# Mutating a minibinder against a PqqD family protein

The target is a PqqD family protein from Hyphomicrobiales: MTDESQAYFKRMGDFECNEVPDGYVIYDHVSESVHYLNLTAAAVFELCDGRSSAEAIADVLQDLFDLSAPPRGEVDACLLSLASQGLVTSCSPSSSAA

The starting design is a 92-residue minibinder: NSNYSGMPVRTQPVIYKFKILDLTQKLKKAVKAGDKKEAEKIRKKILKTIKDAEDDLKDDQEEIAQSPEKSRMYQSLKNAANNALYLIKITQ

Modelled complex:
Amino acid sequence: MTDESQAYFKRMGDFECNEVPDGYVIYDHVSESVHYLNLTAAAVFELCDGRSSAEAIADVLQDLFDLSAPPRGEVDACLLSLASQGLVTSCSPSSSAA
Amino acid sequence: NSNYSGMPVRTQPVIYKFKILDLTQKLKKAVKAGDKKEAEKIRKKILKTIKDAEDDLKDDQEEIAQSPEKSRMYQSLKNAANNALYLIKITQ
């Protein structure tokens, strides 16, 4: 079974993050790729600190954006998109296997 | 690292920065729509958010100054706050 509710998310690599008026432009020196993140995606990206689950991130975004409920669906879609771009990855919360 | 793993987050510059940026977008929309009640509500939220950020981060100034990354994030927060204050001034 996938363990998505328990997965943590962390930023991958060493990226050049450039702030623009409505988000980030991220340059990956290794792959020489450029990624644009809107405001919501930039916030999710910064919250991927290796110690936060999708649930924790959604709770933070609820407070940040003054939302009536945690935007879990939007966070899940955003994390999937960031992962598909190679910007974040999931990791084990406990590292207890280590 | 004042990480956030499911904890209250009002003390991190990143969080305050994104909250101010979101409120700034909302203020622009309310002003453009001519919704004066909503615009004033948002102005008050911006001012409160800036005040809360200042209060929460005042005890962290020494730690922030010793970390280039934290200094960058704090400056980014200050820039967002200054832009929001300017928007409040010119849209009243």
């Amino acid at each position: 079974m996938t363990d998505e509710s328990q997965a943590y998310f962390k930023r991958m690599g060493d990226f050049e993050c450039n702030e623009v008026p409505d988000g980030y432009v991220i340059y990956d020196h290794v792959s020489e790729s450029v990624h644009y993140l809107n405001l919501t995606a930039a916030a999710v990206f910064e919250l991927c600190d290796g110690r936060s689950s999708a649930e924790a991130i959604a709770d933070v975004l609820q407070d940040l954006f003054d939302l009536s409920a945690p935007p879990r669906g939007e966070v899940d879609a955003c994390l999937l998109s960031l992962a598909s771009q190679g910007l974040v990855t999931s990791c084990s919360p406990s590292s207890s296997a280590a | 690292n004042s990480n956030y793993s499911g904890m209250p987050v009002r003390t991190q510059p990143v969080i305050y920065k994104f909250k101010i940026l979101d409120l700034t977008q909302k203020l622009k929309k309310a002003v453009k729509a001519g919704d004066k009640k909503e615009a004033e509500k948002i102005r008050k939220k911006i001012l409160k958010t800036i005040k809360d950020a200042e209060d929460d981060l005042k005890d962290d100034q020494e730690e922030i100054a010793q970390s280039p990354e934290k200094s960058r994030m704090y400056q980014s927060l200050k820039n967002a706050a200054n832009n929001a204050l300017y928007l409040i001034k010119i849209t009243q």

The site combines a largely nonpolar helical surface of the target (Leu39, Ala42, Ala43, Leu47, Val60, Leu64, Phe65) with strand residues Glu19 and Tyr24 and the acidic Glu46, Asp63 and Asp66. The binder meets it mainly with its first helix.

All structures and outcomes here are computed, with no measured affinities behind them. Each variant carries mutations in the binder and is compared with the baseline, the best design so far.

## What do serine in place of Asn3 and phenylalanine in place of Lys19 do?

This variant is predicted to bind much more weakly. Loop position 3 makes no lasting contact either way. The new ring keeps the lysine's contact with target Leu64 and adds Phe65, but the binder shifts. Its Ile15 gains target Leu47, while its Phe18 loses Glu46 and Leu64, and its Lys45 loses a salt bridge to Asp66.

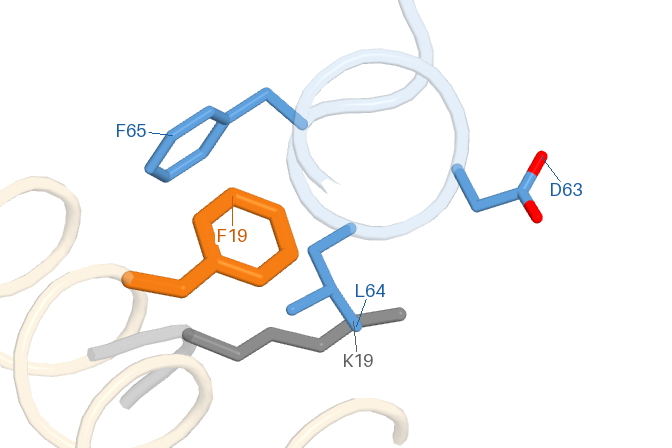
Phenylalanine in place of Lys19 near target Asp63, Leu64 and Phe65, with the old side chain gray, the new one orange and the target blue. The close-ups each come from a single predicted structure, whose polar contacts are dashed; the text follows the consensus of the predictions, so the two can differ.

## How about tyrosine in place of Lys17 and tryptophan in place of Phe18?

The pair scores far below the baseline, with no reliable binding pose. In the baseline, Lys17 forms a salt bridge with target Glu19 and a hydrogen bond with Tyr24. Phe18 nestles among target Tyr24, Leu39, Ala42, Ala43, Glu46 and Leu64. Lost charge, added bulk or both could be responsible.

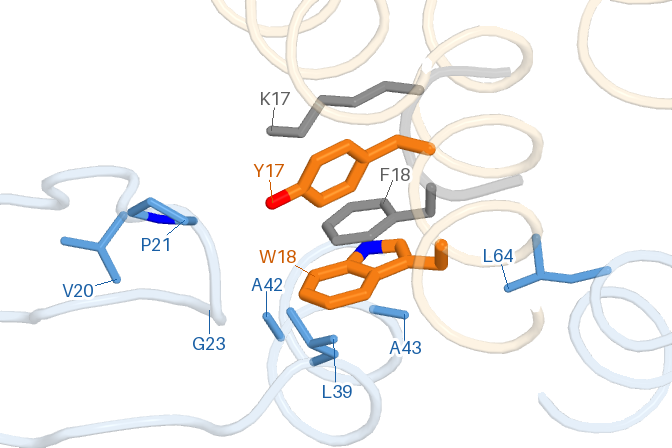
Tyrosine and tryptophan in place of Lys17 and Phe18, with target Leu39, Ala42, Ala43 and Leu64.

## What happens with valine in place of Tyr4 and histidine in place of Lys19?

The change is computed to be unfavorable. Loop position 4 loses a faint touch on target Val60, while histidine rests on Leu64 as lysine does. These small differences leave the drop unexplained.

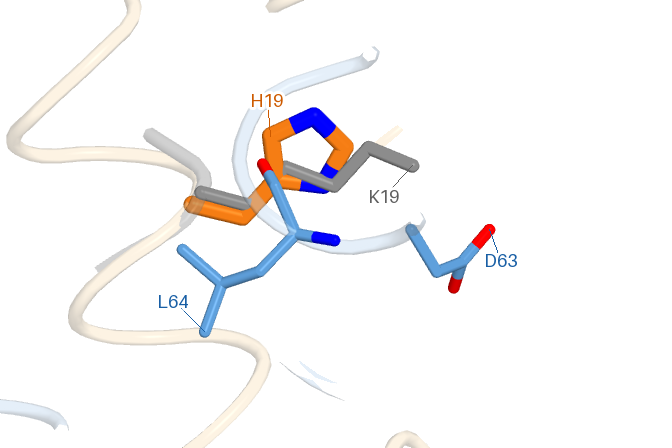
Histidine in place of Lys19, beside target Asp63 and Leu64.

## And tyrosine in place of Lys17, with serine in place of Lys45?

Binding is predicted to weaken. Tyrosine only grazes target Glu19 and Tyr24, and serine, on the second helix, loses the salt bridge to Asp66. Binder Val14 and Lys19 also lose packing. Removing positive charges from an acidic site plausibly explains the cost.

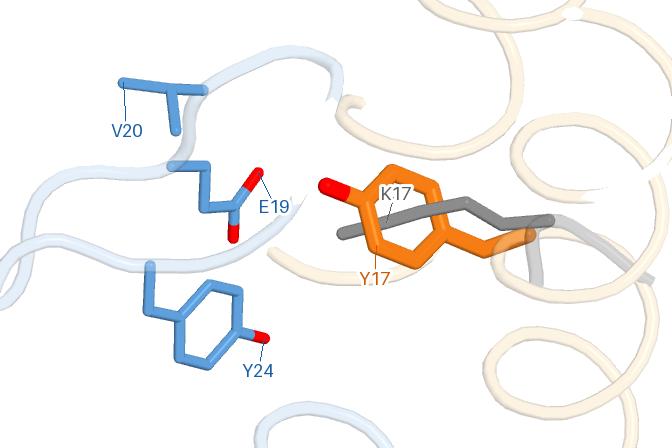
Tyrosine in place of Lys17, with target Glu19, Val20 and Tyr24.

## What comes of threonine in place of Ser5 and tyrosine in place of Ser76?

This variant scores below the baseline. Loop position 5 stays out of contact. On the third helix, Ser76's hydrogen bond to target Glu19 gives way to ring packing, and the pose moves. A small donor may suit that carboxylate better.

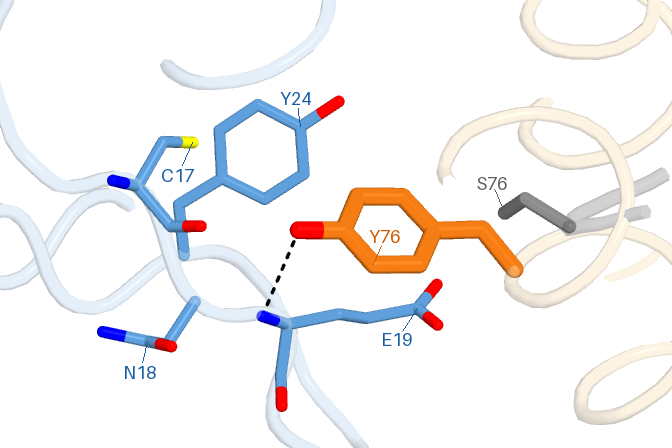
Tyrosine in place of Ser76, near target Glu19 and Tyr24.

## What about glutamate in place of both Asp22 and Arg72?

Together they are predicted to be very harmful. Position 22 still lies against target Phe65, and position 72, on the third helix, has no stable partner before or after. The binder shifts, bringing its Ile15 onto target Leu47. The contacts explain little, though extra negative charge may be repelled by this acidic target.

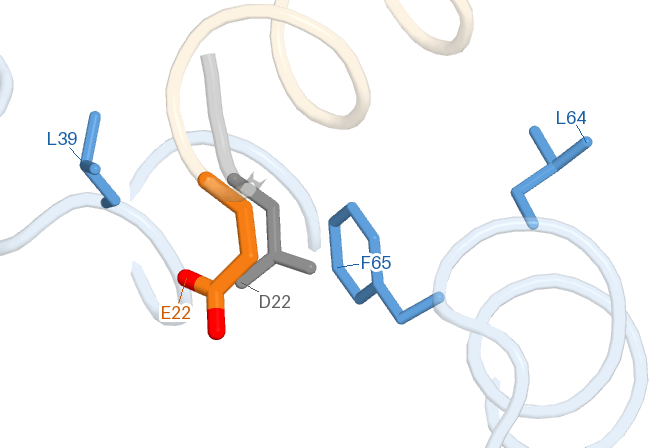
Glutamate in place of binder Asp22, with target Leu39, Leu64 and Phe65.

## Do leucine in place of Tyr4 and asparagine in place of Gln25 matter?

They are predicted to be tolerated, with no real gain, so the baseline stays. Position 4 trades a glancing contact with target Val60 for one with Asp63. Position 25 brushes target Leu39 either way.

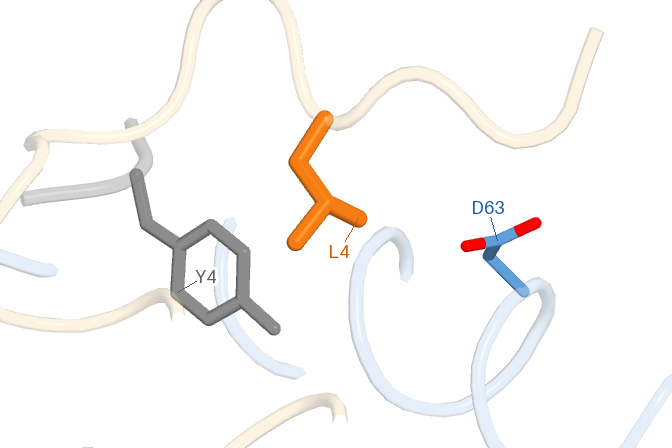
Leucine in place of Tyr4 near target Asp63, with the old binder overlaid on the new pose.

## What follows from asparagine in place of Ser5 and threonine in place of Gly6?

The pair is predicted to be harmless but no improvement, and is not kept. These loop positions previously have no firm contacts. Now Asn5 makes a backbone hydrogen bond with target Arg51, which Thr6 skims, apparently to little effect.

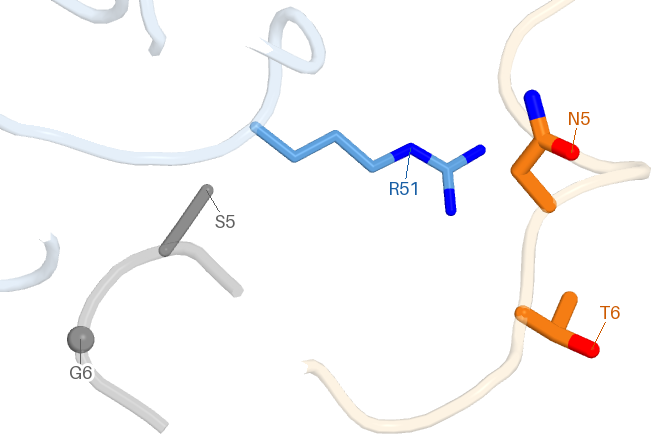
Asparagine and threonine in place of Ser5 and Gly6 near target Arg51, with the old binder overlaid on the new pose.

## How do asparagine in place of Ile15 and glutamine in place of Lys17 fare?

They are predicted to be severely damaging, and no trustworthy pose emerges. Asparagine is probably a poor substitute for isoleucine against the greasy target Val60, and neutral glutamine cannot form a salt bridge with Glu19.

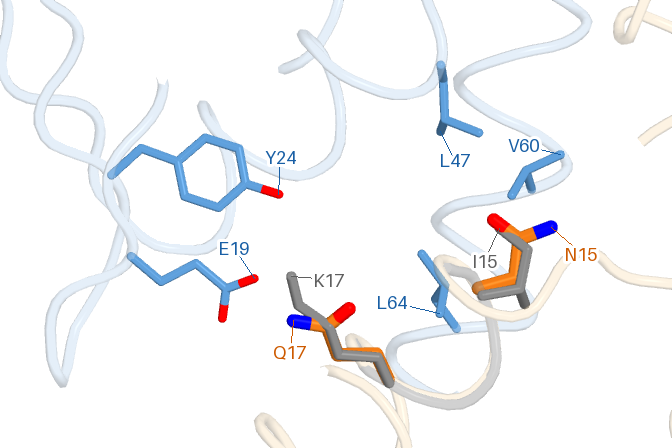
Asparagine and glutamine in place of Ile15 and Lys17, overlaid on the earlier pose with target Glu19, Tyr24 and Val60.

## What about phenylalanine in place of Leu21 and glutamate in place of Asp22?

This variant is predicted to bind more weakly. The ring sits on target Leu39, as leucine does, but glutamate leaves Phe65 and only grazes Leu64. Both variants with this glutamate lose ground, suggesting that a longer acid fits poorly.

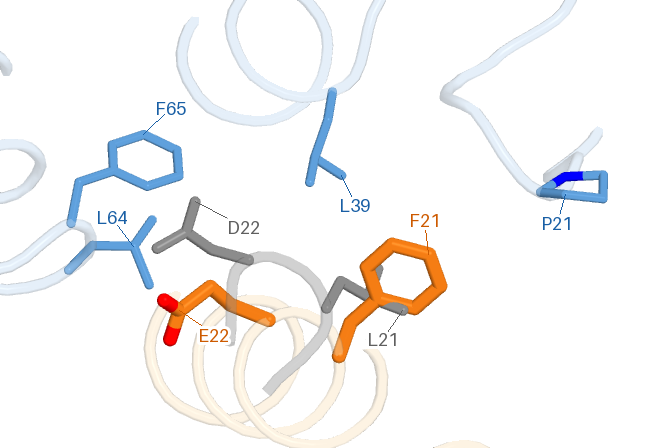
Phenylalanine and glutamate in place of binder Leu21 and Asp22, with target Leu39, Leu64 and Phe65.

## What do isoleucine in place of Asp22 and aspartate in place of Lys70 do?

The variant is predicted to bind more tightly and becomes the baseline. Isoleucine covers target Leu64 as well as Phe65, while position 70, on the third helix, stays out of contact. As the pose shifts, binder Val14, Gln25 and Met73 settle on target Leu47, Leu39 and Glu46 respectively, and binder Lys19 leaves Leu64. Replacing a charge against a nonpolar patch is the likely benefit, although neither mutation is tested alone.

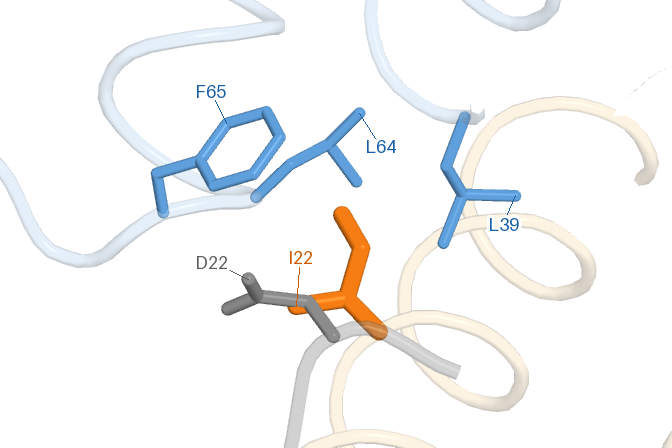
Isoleucine in place of binder Asp22, with target Leu39, Leu64 and Phe65.

## Do asparagine in place of Ser2 and tyrosine in place of Asn83 change anything?

The pair scores level with the new baseline and is set aside. Both positions gain contacts: Asn2 skims target Cys17 and Glu19, and Tyr83 leans on Pro21. Binder Lys19 regains target Leu64. Binder Arg72 pairs with target Glu19 but also nears Arg11, whose like charge may offset the gains.

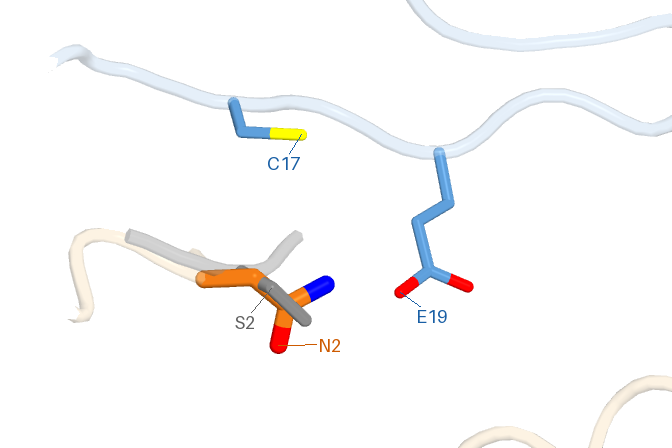
Asparagine in place of Ser2, near target Cys17 and Glu19.

## And aspartate in place of Asn3, with leucine in place of Ile15?

This is computed to be unfavorable. Position 3 remains free, and leucine keeps the contact with target Val60. However, binder Val14 loses target Glu46 and Phe18 loses Leu39, even as Lys17 gains a salt bridge to Glu46. Isoleucine's particular shape may help seat the helix.

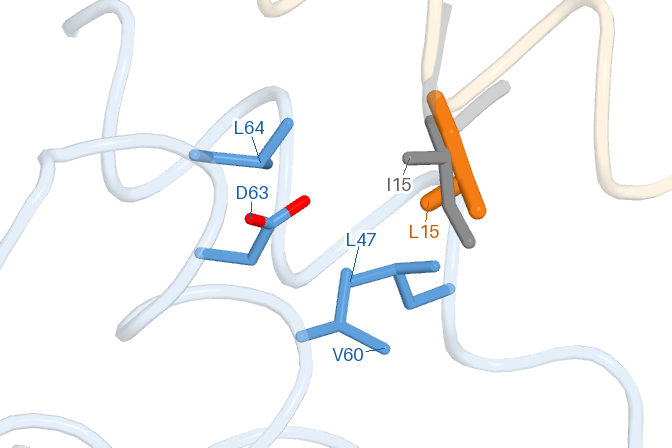
Leucine in place of Ile15, with target Leu47, Val60, Asp63 and Leu64.

## What happens with glutamine in place of Val9 and arginine in place of Phe18?

Predicted binding is far weaker, and the pose becomes uncertain. Val9 has no regular target partner, so suspicion falls on arginine, which would bring a charge into the mostly nonpolar pocket that Phe18 fills.

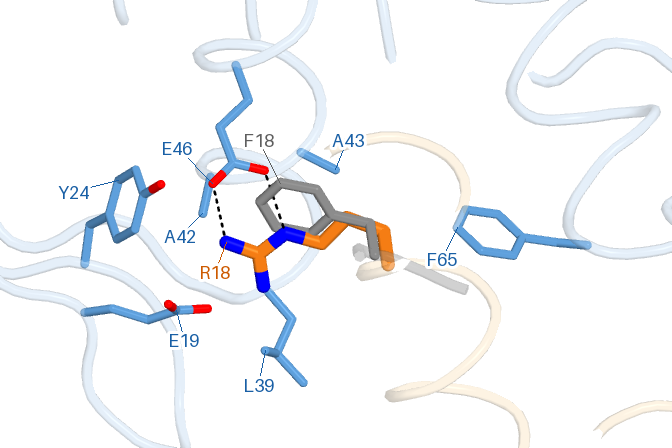
Arginine in place of Phe18, with target Tyr24, Leu39, Ala42, Ala43 and Glu46.

## How about leucine in place of Pro13 and lysine in place of Ala33?

The pair is predicted to be advantageous and is carried forward. Neither first-helix position holds a target contact before or after, yet the pose shifts. Binder Tyr4 gains a hydrogen bond to target Asp63, and binder Arg10 forms a salt bridge with Glu46, despite approaching target Arg11. Removing proline may steady the helix, but that is an inference.

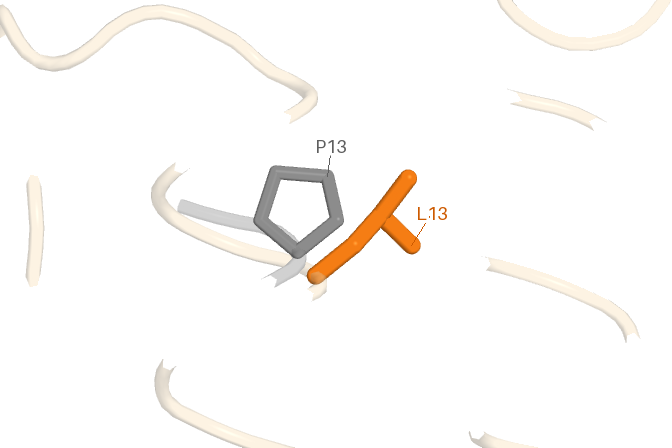
Leucine in place of Pro13, with no target residue close enough to draw.

## What comes of tyrosine in place of Ile15 and leucine in place of Phe18?

The variant scores far below the baseline. Tyrosine leaves target Val60 for Asp63 and Leu64, hydrogen bonding to the former. Leucine retains only Ala43 and Leu64 from Phe18's pocket. Binder Lys17 and Lys19 add polar contacts with target Glu46 and Asp63, but these apparently cannot replace the lost packing.

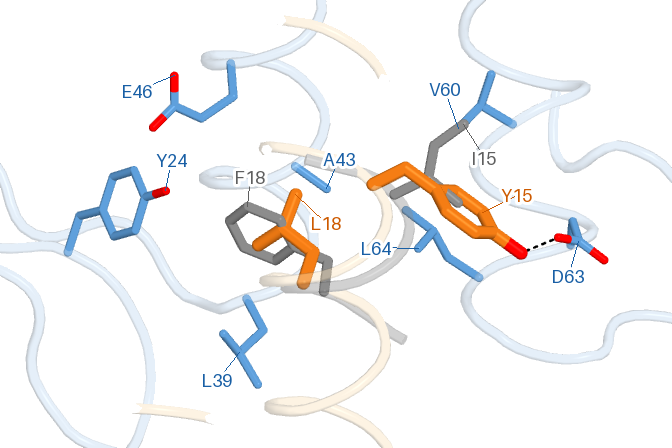
Tyrosine and leucine in place of Ile15 and Phe18, with target Ala43, Val60, Asp63 and Leu64.

## The resulting design

The best design has leucine in place of Pro13, isoleucine in place of Asp22, lysine in place of Ala33 and aspartate in place of Lys70. It scores far above the start, with a confidently predicted interface.

Its sequence is: NSNYSGMPVRTQLVIYKFKILILTQKLKKAVKKGDKKEAEKIRKKILKTIKDAEDDLKDDQEEIAQSPEDSRMYQSLKNAANNALYLIKITQ

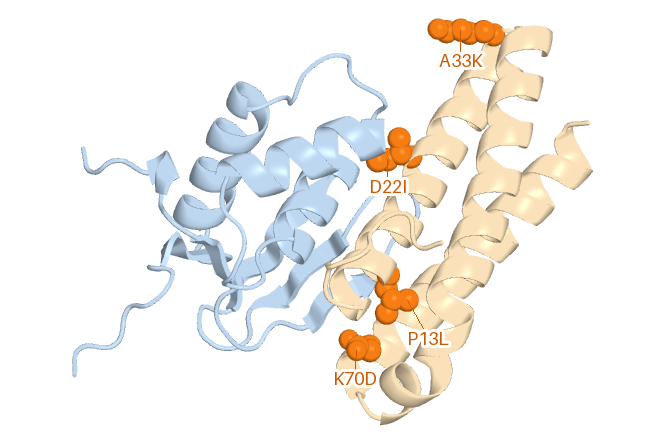
The final complex, with the target pale blue, the binder pale orange and the mutated side chains as orange spheres.

## What does this target want?

The predictions favor a nonpolar stripe along the binder's first helix. Phe18 fills the pocket around target Ala42 and Ala43, flanked by Val14 on Leu47, Ile15 on Val60, Leu21 on Leu39, and Ile22 on Leu64 and Phe65.

Around that stripe, they favor positive charges facing the target's acids: binder Lys17 with Glu19, Arg10 with Glu46, Lys19 with Asp63 and Lys45 with Asp66. Binder Ser76 and Tyr4 supply hydrogen bonds to target Glu19 and Asp63.

They disfavor variants that resize or charge binder position 18, replace Ile15 or Lys17, put rings at 19 or 76, or place glutamate at 22. Extra contacts at the edges bring no clear gain on their own. Because mutations come in pairs, each single-position preference remains an inference.